User: How does this minibinder sit on its target, a TLDc domain-containing protein from Entamoeba?

Target: MKVISFNQPQFLHYTDEKDRAERIVNILSNKDVLTLYDSNNSLLTSTTIFNYIQRERDVYFVAEDYNDNCFGCYVSKAPSYIGIGITDQHHYIFSCSLESDEINTFDYRIFTTSFYIPLGSSIIFSSPFAFVVDNQLNCSFSKDINVIYMKEHNSYCDVSKYFPYVEPPKSIPLKRIRFFTSHTIISDDVKK

Starting binder: MTREQIEQNIEILEEDLREHGINIADFDEDIDFTPEELFSGADLSEVLAYLYFKNQRELKALQ

The two are predicted to dock like this:
């Protein structure tokens, strides 16, 4: 059985003609994935996102911009309650630019709230120290991304350089957001 | 979070506060922010103070 280490660079293969977001998550998880939410066919509301992802295991958020850059985050378990953030020791953020095809992951420097579905806000998804997405599919980046995230313990890294970062309060438009799960083991649940 | 994670956070935050010359005594230990306030409103010293006292409160809650 082969285990892929997060400390090794991972690249999209040239012959991979599938959707880039799905392929990134396949590589990160080393598993097939199921789409939980897709902005192309679902309402842009935090309630809809929460209804599709709540309590799911091994959840990946992926954003795509109009330059075909992909980025996102992972949590081992999605929130059980809307409006309550979670801290997950297995959380990381990641990026893959069209130019490099390199998948980069960034772990916690400081363990804190990593994943949050707001209630009563124009923000529909938040990783409070990384990026937020509003109900118009605009993405804003955190001014404090380097406080919370790091690439490696022993080397300086400006995390923002790996993302399509614009200085707050500016935002970028997103083409699409999706949530996937890699926890696709067939459940005993048979649901209608 | 585990006790060990909380203690690790506090150690890192103490060093960050020192590096930025931030006197934690200038802040209310009950300092609290919503995620939106952290994202868009709080400056670096307020963010570090918030994280520091949040971890201290969580450490107390484990005792």

Expert: All structures and binding outcomes here are computed, not measured. On the binder's first helix, Q5, N9, I12 and L13 lie along the target's R109 to F111 loop, and D16 forms a salt bridge with R109. On the second, L38 meets target F129, and F39 rests against F131, V132 and S140 to S142. The backbone of binder A42 hydrogen-bonds to target K143.

Residues cited above 63 are the target's, and the rest are the binder's. Each mutant is compared with the template, the best design so far.

User: What about E to Y at position 36, D to Q at 43 and V to T at 47?

Expert: The originals only graze the target: E36 at S121, D43 at K143, and V47 around D144. Predicted affinity falls. Y36 meets I123 and T47 hydrogen-bonds to D144, but binder M1, Q5 and P35 each lose an interaction, which may outweigh those gains.

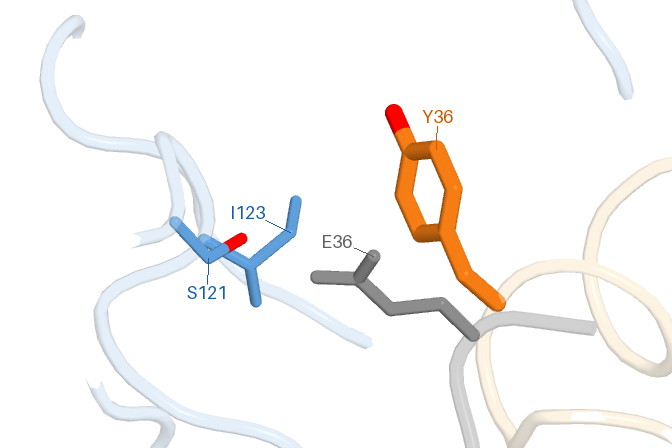
E to Y at position 36 near S121 and I123, with the old side chain gray, the new one orange and target residues blue. These views use one predicted model apiece and draw its polar contacts as dashes; only those that persist from model to model count as bonds in the text.

User: And D to T at position 43 alone?

Expert: D43 sits in a loop, brushing target K143. Predicted affinity holds about level. Threonine touches K143 just as lightly, suggesting that the negative charge contributes little.

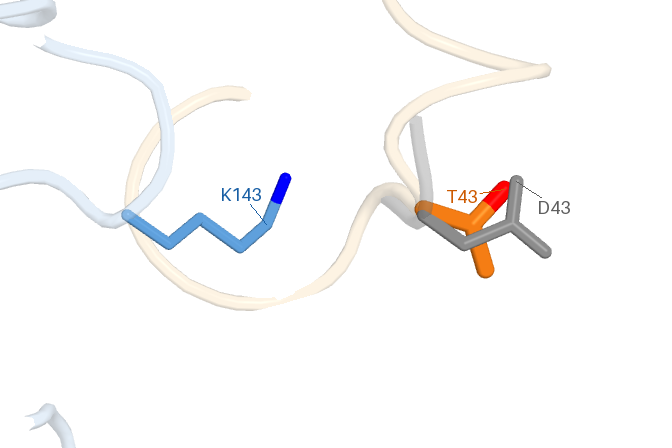
D to T at position 43, beside target K143.

User: What happens with L to R at position 38 and L to P at 51?

Expert: L38 rests on target F129, while L51, in the third helix, skims T112, F129 and I148. Predicted affinity falls sharply, and the binder cannot be placed reliably. Either a charge at a hydrophobic contact or a helix-breaking proline could be responsible.

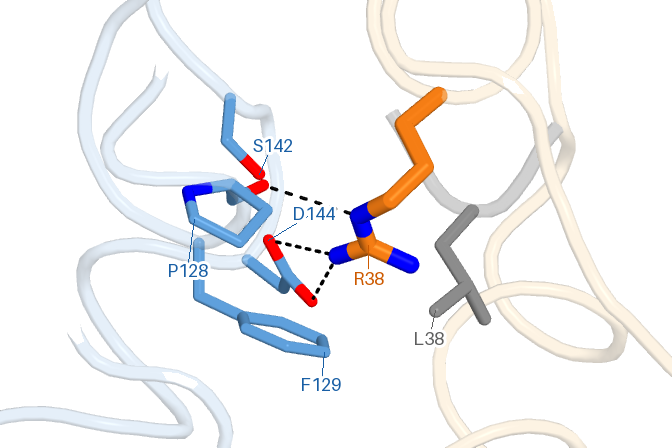
L to R at position 38, with target P128, F129, S142 and D144.

User: How about I to Y at position 12, E to Q at 36 and A to W at 42?

Expert: I12 lies against target R109 and I110, E36 grazes S121, and A42 bonds to K143 through its backbone. There is a large fall in predicted affinity. No dependable binding arrangement emerges, so crowding by the new rings is only a guess.

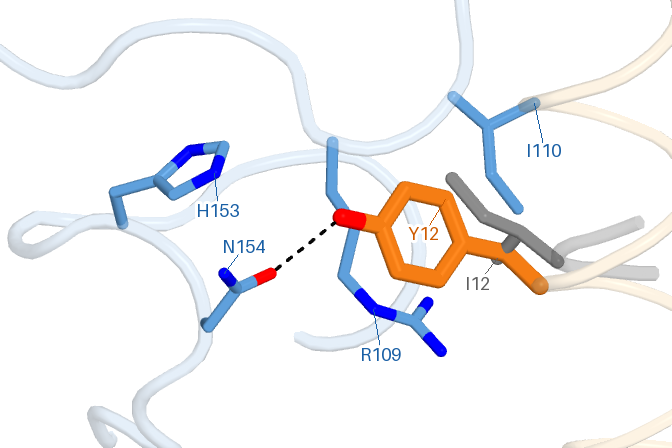
I to Y at position 12, with target R109, I110, H153 and N154.

User: What does F to Y at position 39 do?

Expert: F39 nestles among target F131, V132 and S140 to S142. Predicted affinity falls. Tyrosine keeps V132 and reaches I123 but loses the other packing, although binder L51 now meets F129. The added hydroxyl probably keeps the ring from seating as well.

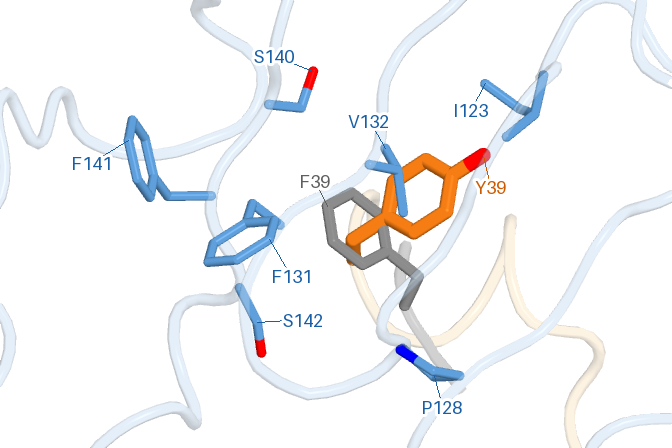
F to Y at position 39, with target I123, F131, V132 and S140 to S142.

User: And I to Q at position 12, F to T at 39 and D to E at 43?

Expert: I12 contacts target R109 and I110, F39 covers the V132 patch, and D43 brushes K143. Predicted affinity falls steeply. Q12 keeps both partners, but T39 makes only glancing contacts and E43 no lasting ones. Losing the large ring is the likeliest cause, though it is not isolated here.

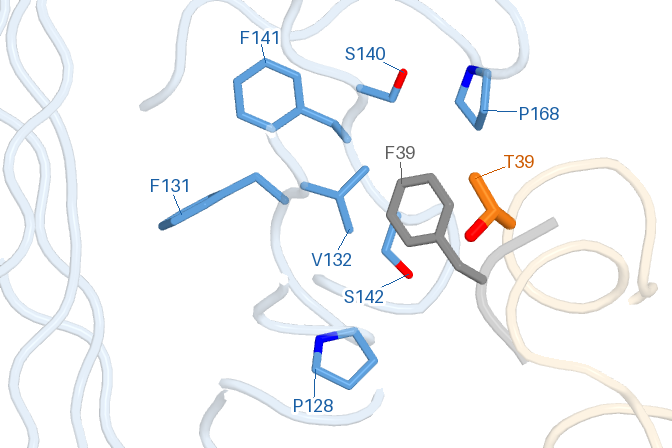
F to T at position 39, with target V132, F141 and P168.

User: What about I to W at position 12, E to L at 36 and F to I at 39?

Expert: I12 and F39 occupy the target's I110 and V132 patches, while E36 skims S121. This mutant's predicted affinity falls far below the template's, and its placement is uncertain. All the replacements are hydrophobic, which suggests that shape matters as well as greasiness.

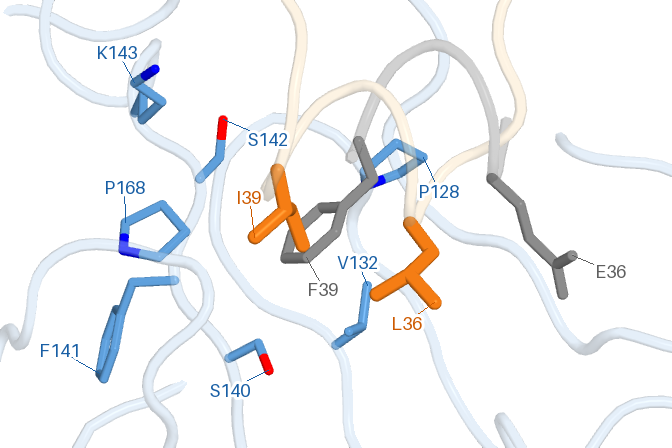
F to I at position 39 and E to L at 36, with target P128, V132 and F141.

User: What comes of D to S at position 43?

Expert: The aspartate lightly touches target K143. Predicted affinity is essentially unchanged. Serine keeps that faint contact, as threonine does, so this position seems to tolerate small polar residues.

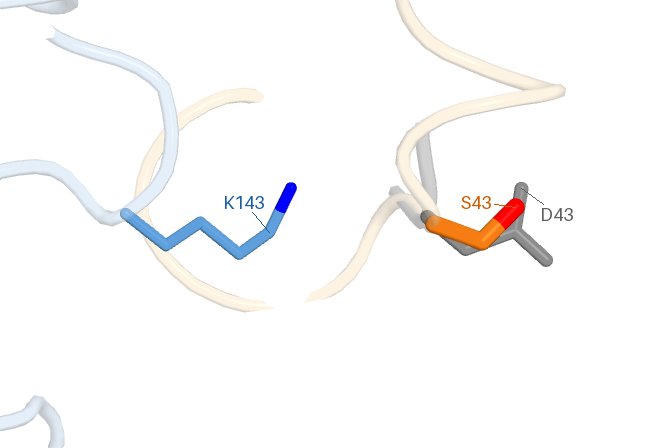
D to S at position 43, beside target K143.

User: How about Q to Y at position 8, E to R at 36 and L to I at 44?

Expert: All make marginal contacts: Q8 with target F111, E36 with S121, and L44 with D144 and V147. Predicted affinity falls. Y8 leans on F111 and hydrogen-bonds to the R109 backbone, but binder I12 loses its packing against R109, and R36 has no stable partner. The tyrosine may gain at its neighbor's expense.

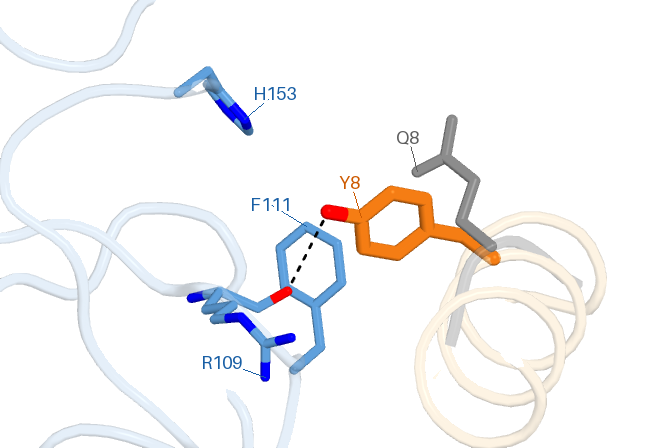
Q to Y at position 8, with target R109, F111 and H153.

User: And Q to R at position 8 with H to R at 20?

Expert: Q8 grazes target F111, and H20, farther along the first helix, has no regular contact. Predicted affinity rises, and this mutant becomes the template. R8 hydrogen-bonds to the backbone of target R109, while R20 stays unengaged. Arginine's long reach and hydrogen-bond donors plausibly help at 8, but neither change appears alone.

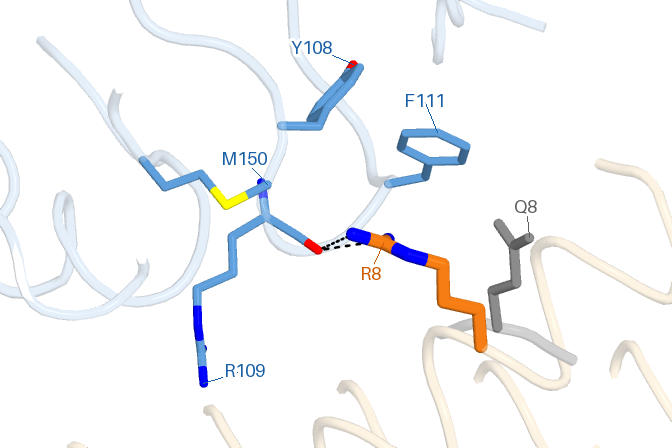
Q to R at position 8, with target Y108, R109, F111 and M150.

User: What about L to K at position 38 and F to V at 39?

Expert: L38 meets target F129, and F39 spans the V132 patch, here including P128. Predicted affinity falls. K38 disengages, V39 retains only V132, and the binder shifts, losing hydrogen bonds from Q5, R8 and A42. The original hydrophobic pair probably helps position the whole binder.

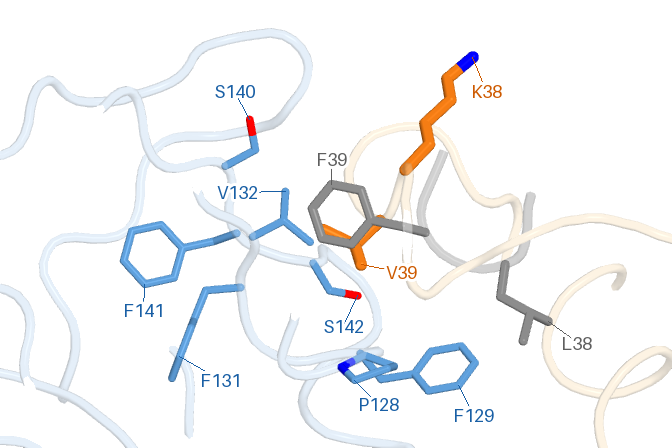
F to V at position 39 and L to K at 38, with target F129, V132 and F141.

User: What follows from R to K at position 8, D to E at 16 and L to F at 44?

Expert: R8 bonds to the backbone of target R109, D16 pairs with its charge, and L44 skims K143, D144 and V147. The result is a fall in predicted affinity. E16 preserves the salt bridge and F44 settles against V147, but K8 makes no consistent contact. The lost backbone bond may explain it, since lysine keeps the charge.

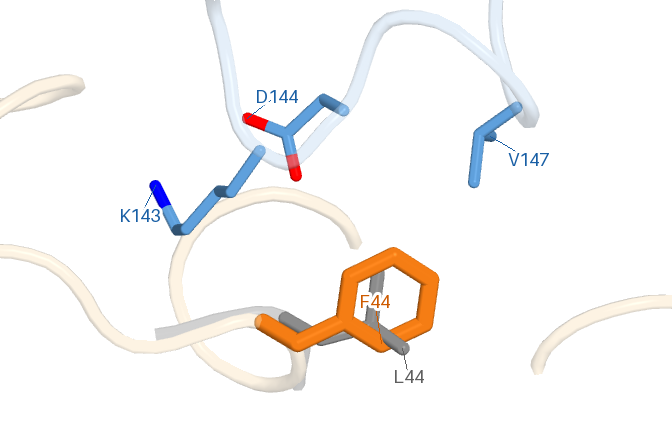
L to F at position 44, with target K143, D144 and V147.

User: How does F to Y at position 39 fare on this template?

Expert: F39 touches target P128, F131, V132 and S140 to S142. Again, predicted affinity falls. Y39 contacts I123, V132 and S140, even hydrogen-bonding to S140, but that apparently cannot repay the lost packing.

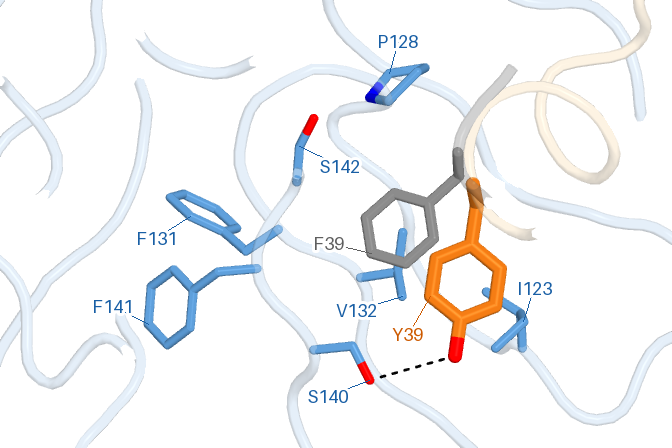
F to Y at position 39, with target I123, P128, V132 and S140.

User: And P to N at position 35?

Expert: P35, in the second helix, lies against target Y116. Predicted affinity rises, so N35 joins the template. It contacts both Y116 and P128, and binder R8 gains packing against F111. Removing the rigid proline may let the binder settle more closely.

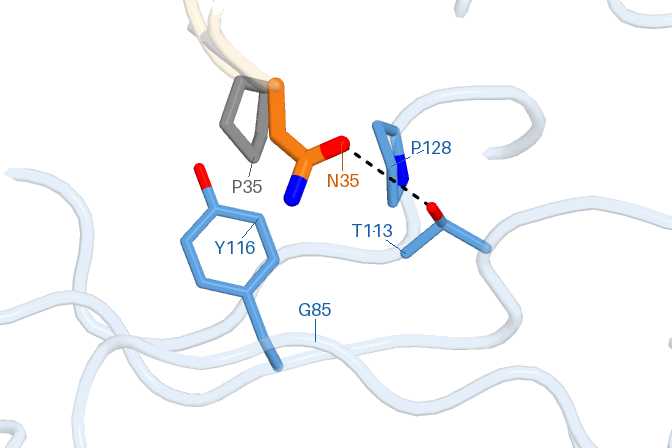
P to N at position 35, with target G85, T113, Y116 and P128.

User: What about R to N at position 8 and L to V at 44?

Expert: R8 engages target R109 and F111, while L44 brushes K143, D144 and V147. Predicted affinity falls a long way. N8 loses both interactions and V44 remains marginal, although binder V47 now presses on D144. Asparagine is probably too short to stand in for arginine.

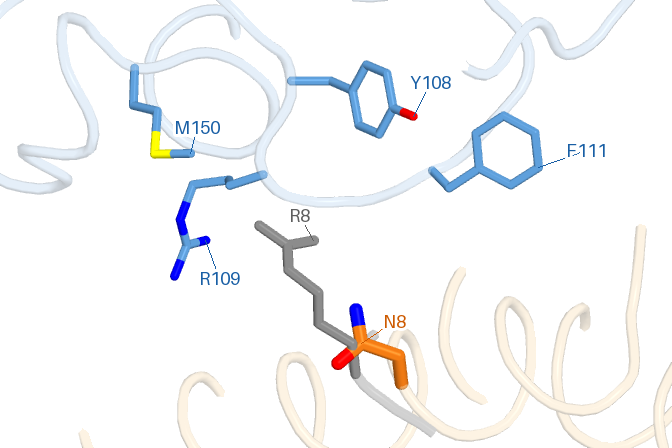
R to N at position 8, with target Y108, R109, F111 and M150.

User: How about L to K at position 38 and L to S at 48?

Expert: L38 sits against target F129, and L48, in the third helix, grazes V147. Predicted affinity falls heavily, leaving no trustworthy model of the complex. Swapping both leucines for polar residues could weaken the interface or the binder's own fold.

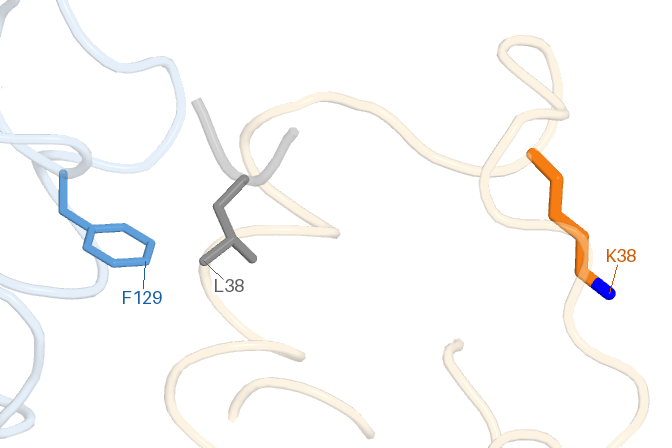
L to K at position 38 beside target F129, with the mutant overlaid on the template's pose.

User: And Q to W at position 5, E to K at 19 and L to T at 44?

Expert: Q5 hydrogen-bonds to target Q89 and rests on F111, E19 has no regular partner, and L44 skims the D144 region. Predicted affinity rises, and all three changes enter the template. W5 keeps both interactions, K19 stays free, and T44 lies against D144 and hydrogen-bonds to it. Binder L38 gains a backbone bond to K143, while M1 loses packing with T87 and R8 with F111. Threonine's hydroxyl and tryptophan's broad ring may both help, but their shares cannot be separated.

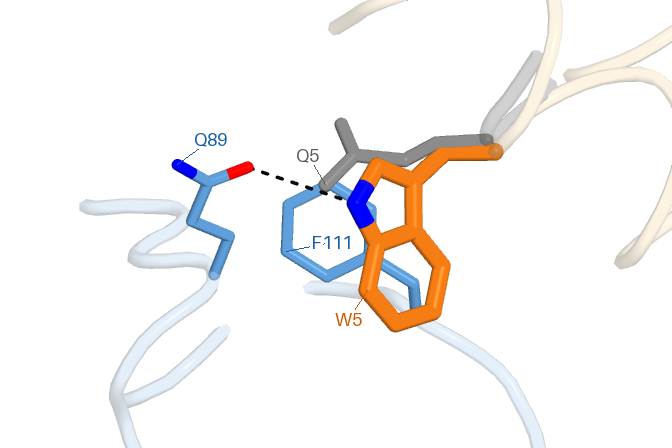
Q to W at position 5, with target Q89 and F111.

User: Which design is best overall?

Expert: That latest template, whose predicted affinity is far above the starting design's. It carries W5, R8, K19, R20, N35 and T44, and its interface is modelled with confidence.

Final binder: MTREWIERNIEILEEDLRKRGINIADFDEDIDFTNEELFSGADTSEVLAYLYFKNQRELKALQ

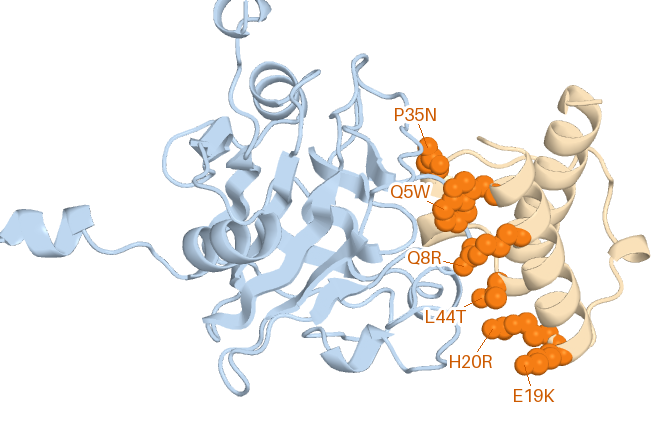
The final complex, with the target pale blue, the binder pale orange and side chains that differ from the start as orange spheres.

User: What does this target want from a binder?

Expert: Along the target's R109 to F111 loop, the predictions favor arginine at binder position 8 to reach the backbone. The best design also has W5 against F111 and retains hydrogen-bonding N9, hydrophobic I12 and L13, and acidic D16, though none is tested alone.

On the second helix, they favor leucine at 38 against target F129, phenylalanine at 39 in the V132 patch, and asparagine over proline at 35. Threonine at 44 appears to suit target D144, while position 43 accepts small polar residues.

They disfavor tyrosine at 39. Judging from combined changes, they also argue against smaller side chains there, positive charge at 38, lysine or asparagine at 8, and bulky aromatics at 12.